Designing an antibody against a bacterial PIN domain

The target was a bacterial PIN domain-containing protein, and the binder was an antibody Fv made of VH and VL chains.

Target sequence: MNLLLDSHIVLWWLSDDERLTRKARRLIERADDVFVSAATTWELAVKASLGKLRMPEGFLEVVEAQGFTHLPITPLHALAVQSLPWHHRDPFDRILLAQALVEGLGLVSVDDALASYGKFVIGV

Starting design: VH: QVQLVQSGAEVKKPGASVKVSCKASGYKSTVRDYHWVRQAPGQGLEWMGYIYLGSGIMKYNEKFKGKATMTSDTSASTAYMELSSLRSDDTAVYYCARPGNFFVTYYQYWGQGTTVTVSS VL: DIVMTQSPSTLSASVGDRVTITCKASQSVSKYLAWYQQKPGKAPKLLISDATKLQSGVPSRFSGSGSGTEFTLTISSLQPDDFATYFCQQEHSSVITFGQGTKLEIK

This is the structural model for those sequences.
Amino acid sequence: MNLLLDSHIVLWWLSDDERLTRKARRLIERADDVFVSAATTWELAVKASLGKLRMPEGFLEVVEAQGFTHLPITPLHALAVQSLPWHHRDPFDRILLAQALVEGLGLVSVDDALASYGKFVIGV
Amino acid sequence: QVQLVQSGAEVKKPGASVKVSCKASGYKSTVRDYHWVRQAPGQGLEWMGYIYLGSGIMKYNEKFKGKATMTSDTSASTAYMELSSLRSDDTAVYYCARPGNFFVTYYQYWGQGTTVTVSS
Amino acid sequence: DIVMTQSPSTLSASVGDRVTITCKASQSVSKYLAWYQQKPGKAPKLLISDATKLQSGVPSRFSGSGSGTEFTLTISSLQPDDFATYFCQQEHSSVITFGQGTKLEIK
Repeated sequence: MNLLLDSHIVLWWLSDDERLTRKARRLIERADDVFVSAATTWELAVKASLGKLRMPEGFLEVVEAQGFTHLPITPLHALAVQSLPWHHRDPFDRILLAQALVEGLGLVSVDDALASYGKFVIGV
Repeated sequence: QVQLVQSGAEVKKPGASVKVSCKASGYKSTVRDYHWVRQAPGQGLEWMGYIYLGSGIMKYNEKFKGKATMTSDTSASTAYMELSSLRSDDTAVYYCARPGNFFVTYYQYWGQGTTVTVSS
Repeated sequence: DIVMTQSPSTLSASVGDRVTITCKASQSVSKYLAWYQQKPGKAPKLLISDATKLQSGVPSRFSGSGSGTEFTLTISSLQPDDFATYFCQQEHSSVITFGQGTKLEIK
């Protein structure tokens, strides 16, 4: 199974956070490929610019060293957002949903509101 | 629970080298930064640098470039620091330490320290 | 490098006293400051992160305050276990620096 991680899952994995569930951990450990979206990097960079967290040196390389693959946002991903029903309004989540649909990925999320988008959203 | 266990005390003569190890256990992520901090007798703490076990990304405090060499063995969950060309003012306790959170550099986890004594 | 200067270098106090230790940075470190306690022969123990955030298991008599260039560690009612050396540490810069330490001694 090929996975796309929502931003909270990425944050919690990198931080060894207790909020990362066993289900999420097993999914990530057993996946064929695990992707981290440029949208997540962008969201974390915005938080860093606001002083809400600090981005460590080598963030991009550390993500790859986890065995994860960076997923760029393409024009096709961006256009696909227009077809998403308005169950959720956060633009960072909406681009993740669109990328998961276009790329055929399972979106790993803790946000119950995203489950309404379909079975490709994996609640953890 | 994360635990850091360091190698035992060393007594060396000037000009020798020493390699200190720091073995990590109990962590949930494979890629983390491990820092080296020294404390000379009766003195404060000096940051020497860090290495990421998973990626090998590292940074040295400029003060210790040429003196210290940091390496790692990811499969053994072990960080190493080698001190070369030892002098008497290299006598100190050398700690390994790991931040509690990937996004911060304050050290929740500390090894017990390795005393390196350099005397003729 | 950001120089961290603690005052006083040594502080004598009695059990029950309220004590204050100050840490000054040579330039702003925002709220990126930690406090450590160290007892002889032991590794440092993290007490406070982000200037004010008390770590789990640390007694509530410890508190931190400040931002920018001046920071304070306060022990509201000193206990026998609190006689130790205290260090501040900035994490604003990628080059980590510590204060020189404040030794808290029994009067």

The site combined a hydrophobic patch (L11, L14, P56, F59 and V62) with a charged rim (D16, R54, E57 and E61). At the start, VH F102 and VH F103 of CDR-H3 lay on the patch, while VH R32 and VH R98 paired with D16.

Numbering runs sequentially along each chain. Binder residues carry a VH or VL label, and unlabelled residues belong to the target. All structures and binding changes were computed, and none was confirmed by experiment. Each mutant was built from the best design so far, called the reference, and compared with it.

With VH K28D + VH V31Q introduced, binding was predicted to weaken. In CDR-H1, the lysine had grazed D16 and E18, and the valine had rested against V62, A65 and Q66. The mutant could not be placed reliably, but an aspartate near acidic residues and a polar glutamine on a partly hydrophobic surface were both plausible liabilities.

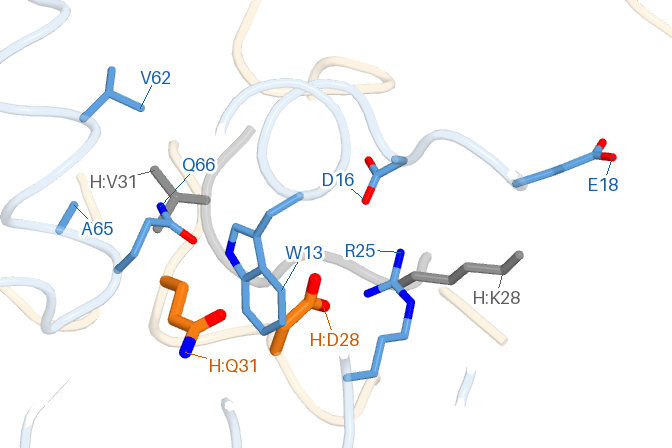
VH K28D + VH V31Q near D16, E18, V62, A65 and Q66, with old side chains in gray, new ones in orange and target residues in blue. These views use one predicted model apiece and draw its polar contacts as dashes; the text counts only contacts that most of the models share.

Following VH V31H + VH F102E, the modelled complex was less stable. The phenylalanine had sat among L14, P56, F59 and V62. No trustworthy binding geometry emerged. Burying a glutamate there would probably be costly, although the bulkier histidine may also have contributed.

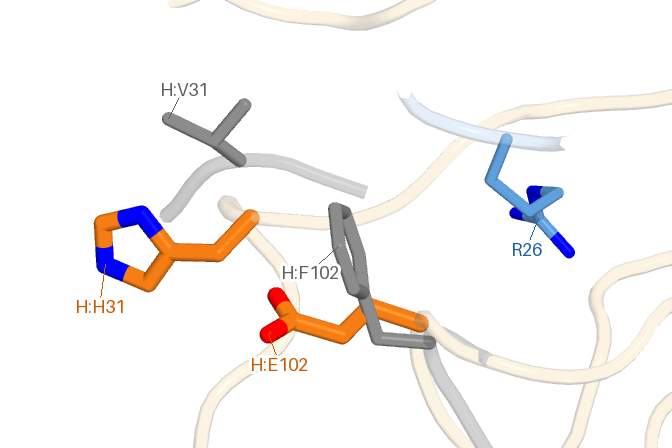
VH V31H + VH F102E with target R26, showing the old binder overlaid on the new pose.

Against the target, VH G54I + VH I57E was predicted to perform worse than the reference. In CDR-H2, the glycine had just reached A65 and the isoleucine had leaned on E61. The new arrangement was uncertain, so repulsion between the added glutamate and E61 remained only a reasonable guess.

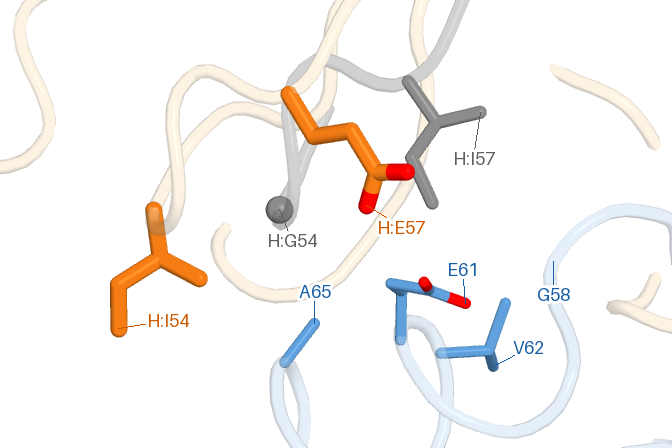
VH G54I + VH I57E beside G58, E61, V62 and A65.

The prediction for VH T30S + VL V95P was enhanced affinity, and this mutant became the reference. The threonine had made no lasting contact, whereas the serine nestled against W13 and hydrogen-bonded to its backbone. Losing a methyl group may have let it approach more closely. Elsewhere, VH K59 gained a salt bridge to E57 and VH I57 reached V62. Neither residue at VL 95 engaged the target steadily, though proline could have helped by stiffening CDR-L3.

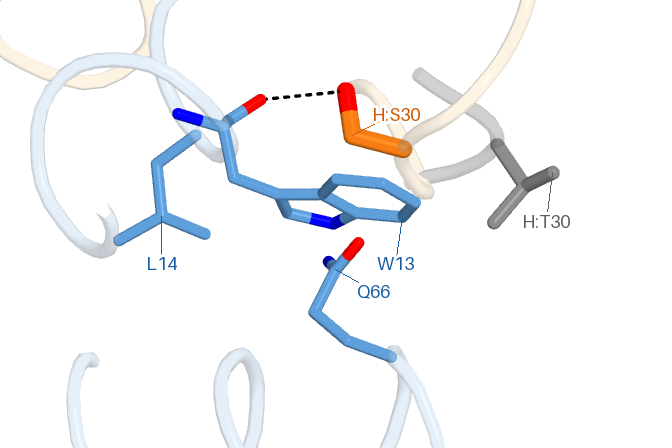
VH T30S beside W13, L14 and Q66.

Introducing VH S29F + VL H92R was expected to weaken binding greatly. The serine had contacted W13 and hydrogen-bonded to D16 and R25, while the histidine's backbone had bonded to R54. The mutant had no dependable placement. Either lost hydrogen bonds or a new positive charge beside R54 might have been responsible.

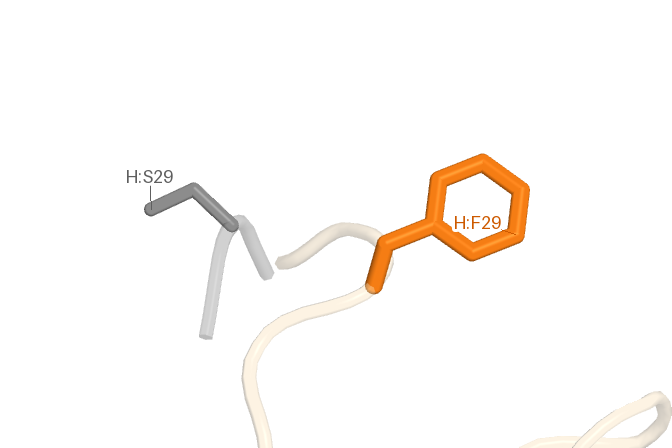
VH S29F with the old binder overlaid on the new pose and no target residue close enough to draw.

After VH S29F + VH S55A, the complex was computed to be more stable, and both mutations were kept. The phenylalanine exchanged the serine's hydrogen bonds for packing against W13 and R25, and VH Y27 gained a hydrogen bond to R25. VH A55 only brushed A65, like the serine before it. Since VH F29 was acceptable here, VL H92R looked the likelier cause of the previous loss.

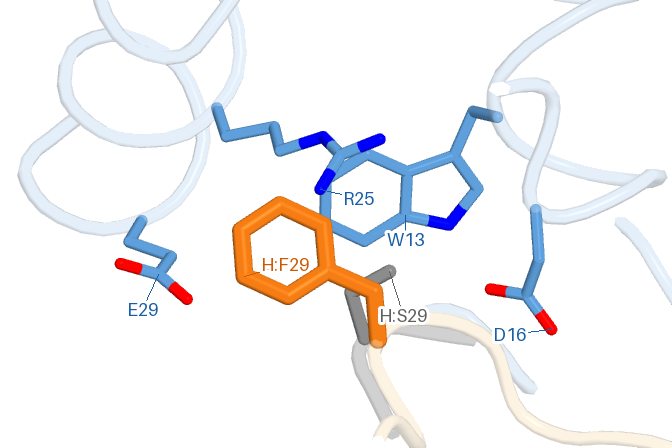
VH S29F near W13, D16, R25 and E29.

The mutant VH I57Y + VL S30F + VL Y32F + VL E91G outperformed the reference in the prediction and replaced it. Where the isoleucine had touched E61 and V62, VH Y57 lay along E57, G58 and E61. In CDR-L1, VL F30 reached L50 and G51 from a previously idle position, and the ring at VL 32 moved from R54 to G51 and L53. VL G91 gave up a salt bridge and a backbone hydrogen bond to R54, and CDR-H1 let go of R25. Broader aromatic packing may have outweighed these losses, but no single mutation could be credited.

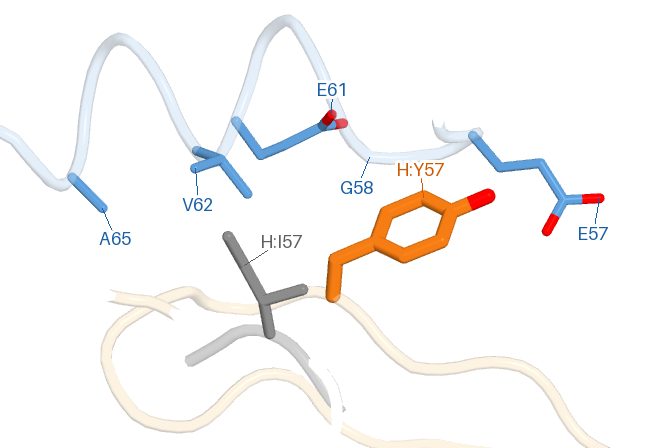
VH I57Y beside E57, G58, E61 and V62.

VH Y52R + VH T105P was predicted to reduce affinity sharply. The tyrosine's packing on V62 gave way to an arginine hydrogen bond with the E57 backbone. The proline touched R54 but lacked the threonine's hydrogen bond to it. VH F103 also lost its backbone bond to R54, and VH V31 left V62 and A65. A charge beside the hydrophobic patch, a distorted CDR-H3, or both could have explained the drop.

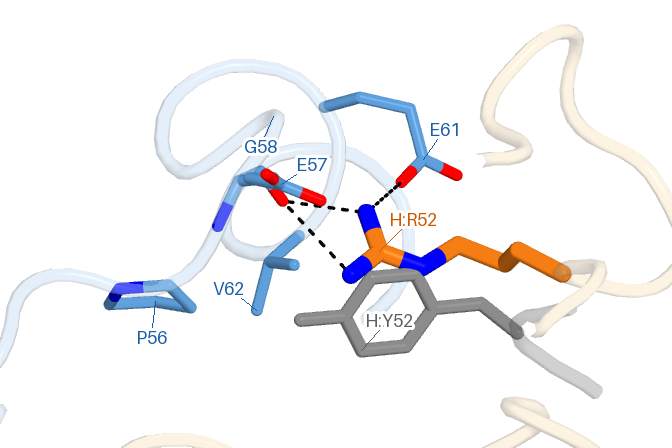
VH Y52R near P56, E57, E61 and V62.

With VH Y52I + VH G54V in place, predicted binding improved, giving a new reference. The isoleucine preserved the contact with V62, and the valine settled onto A65, which glycine had scarcely reached. VH S30 regained its hold on W13 and bonded to D16, although VH F103 lost its backbone bond to R54. Branched hydrophobic side chains seemed to suit this face of the target helix.

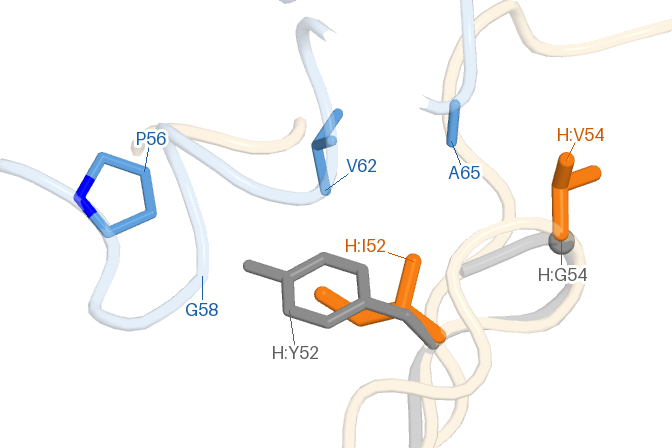
VH Y52I + VH G54V beside P56, G58, V62 and A65.

Following VH V31T + VH M58T, the computed complex lost stability. The valine had packed against L14 and V62, while the threonine kept V62 and hydrogen-bonded to the L14 backbone. VH R32 gained a salt bridge to D16, but VH S30 lost bonds to W13 and D16, possibly a poor exchange. VH 58 had no steady contact before or after.

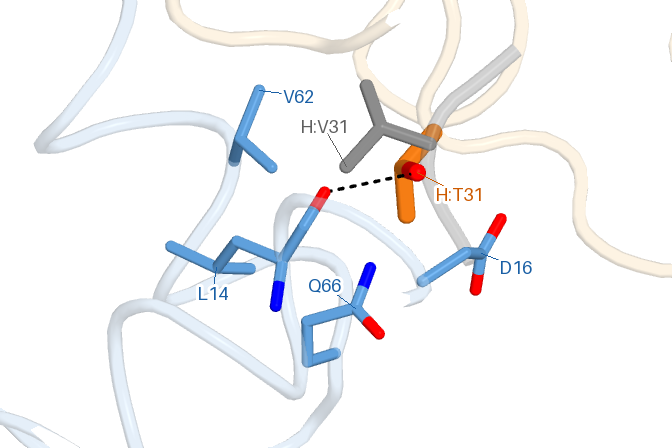
VH V31T near L14, D16, V62 and Q66.

Against the target, VH V104A + VL I96W was predicted to perform on par with the reference, which stayed unchanged. VH 104 remained out of steady contact, and the tryptophan only skimmed R54 from a previously unengaged position. VL G91 lost a backbone hydrogen bond to R54 that had re-formed in the reference, with no evident net cost.

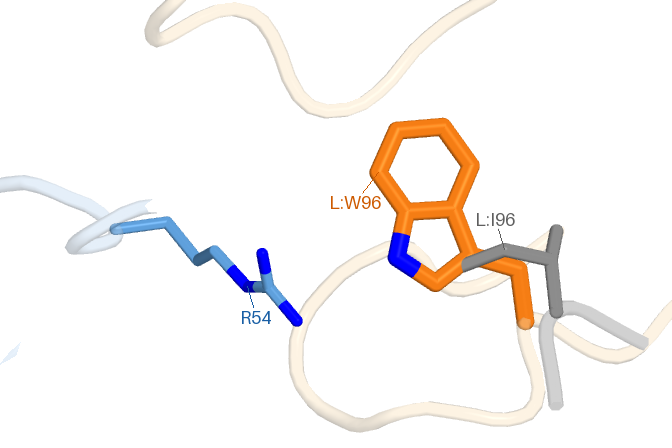
VL I96W beside R54.

The computed effect of VH T105N + VL F30W + VL K31A + VL G91P was reduced affinity. The asparagine hydrogen-bonded to R54 where threonine had packed, the tryptophan still covered L50 and G51, and the alanine dropped faint contacts with G51 and K52. Both VL 91 and VL H92 lost their backbone bonds to R54. Proline restricts the backbone and may have bent CDR-L3 unfavorably, though its effect was not isolated.

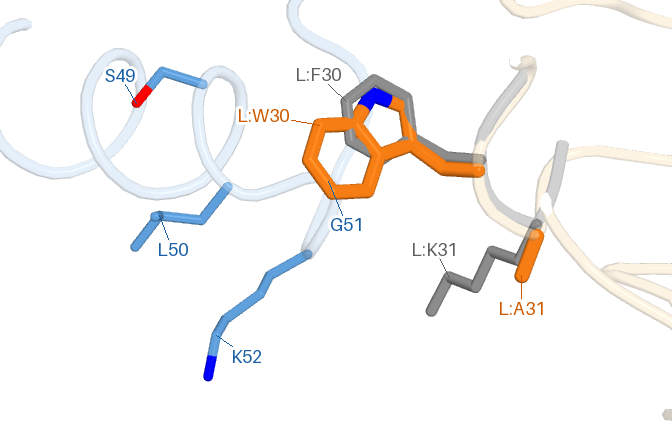
VL F30W + VL K31A near S49, L50, G51 and K52.

Introducing VH F102S + VL F32Y was predicted to weaken binding severely. VH F102 had covered the hydrophobic patch, and VL F32 had lain against G51, L53 and R54. The mutant found no convincing orientation. Earlier references had tolerated VL Y32, so the likelier cause was replacing the central VH ring with a small, polar serine.

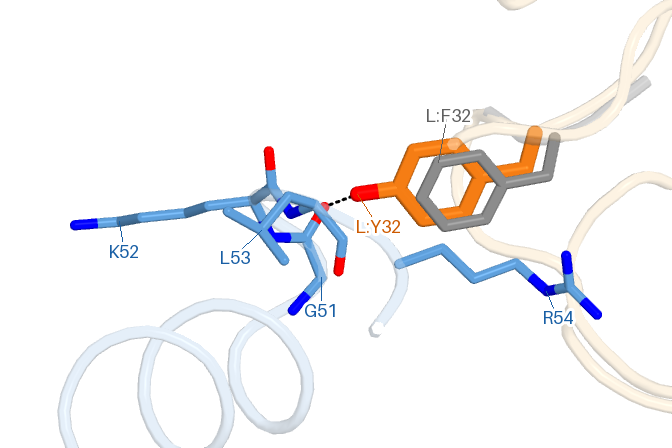
VL F32Y beside G51, K52, L53 and R54.

After VH A55I + VH K59G, the modelled complex was far less stable. The isoleucine touched E61 and V62, just as the alanine had in the reference, but glycine erased the lysine's packing and salt bridge with E57. VL S94 also lost its hydrogen bond to E57, VH Y57 left E61, and VH V31 left L14. The missing charge pair was a plausible cause, as was crowding by the isoleucine.

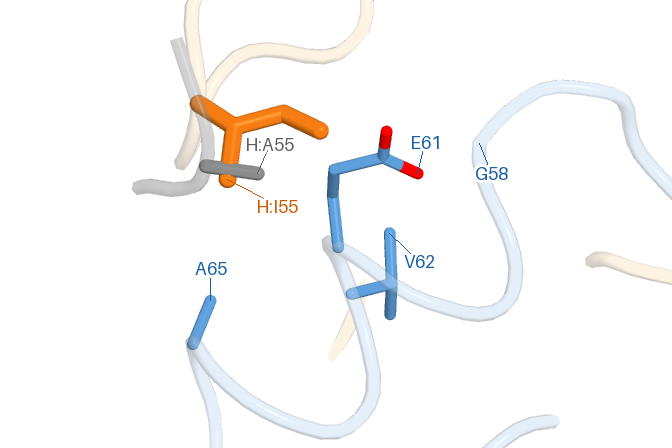
VH A55I near G58, E61, V62 and A65.

The best design overall was therefore the reference established by VH Y52I + VH G54V. It carried S29F, T30S, Y52I, G54V, S55A and I57Y in VH, and S30F, Y32F, E91G and V95P in VL. Its interface was modelled with confidence, and its predicted binding was far better than the starting design's.

Final design: VH: QVQLVQSGAEVKKPGASVKVSCKASGYKFSVRDYHWVRQAPGQGLEWMGYIILVAGYMKYNEKFKGKATMTSDTSASTAYMELSSLRSDDTAVYYCARPGNFFVTYYQYWGQGTTVTVSS VL: DIVMTQSPSTLSASVGDRVTITCKASQSVFKFLAWYQQKPGKAPKLLISDATKLQSGVPSRFSGSGSGTEFTLTISSLQPDDFATYFCQQGHSSPITFGQGTKLEIK

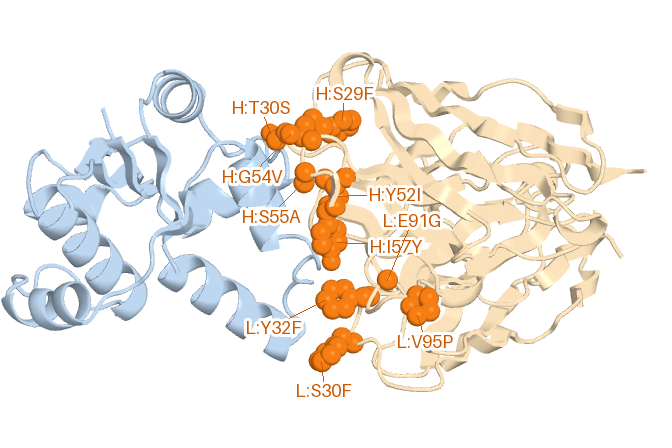
The final complex, with the target in pale blue, the binder in pale orange and side chains that differ from the start as orange spheres.

For this target, the predictions favored an aromatic core, with VH F102 and VH F103 on the patch around L14, P56 and F59. Around it they favored aliphatic side chains at VH 31, VH 52 and VH 54 facing V62 or A65, and rings at VH 57, VL 30 and VL 32 along the stretch from L50 to E61. At the rim, the preferred design had a small hydrogen-bonding residue at VH 30 for W13 and D16, a lysine at VH 59 for E57, and a CDR-L3 backbone able to bond to R54. Because mutations came in groups, the cautions remained inferences: the predictions disfavored polar replacements at VH 31 and VH 102, like charges facing the rim, arginine at VH 52, and proline at VH 105 or VL 91.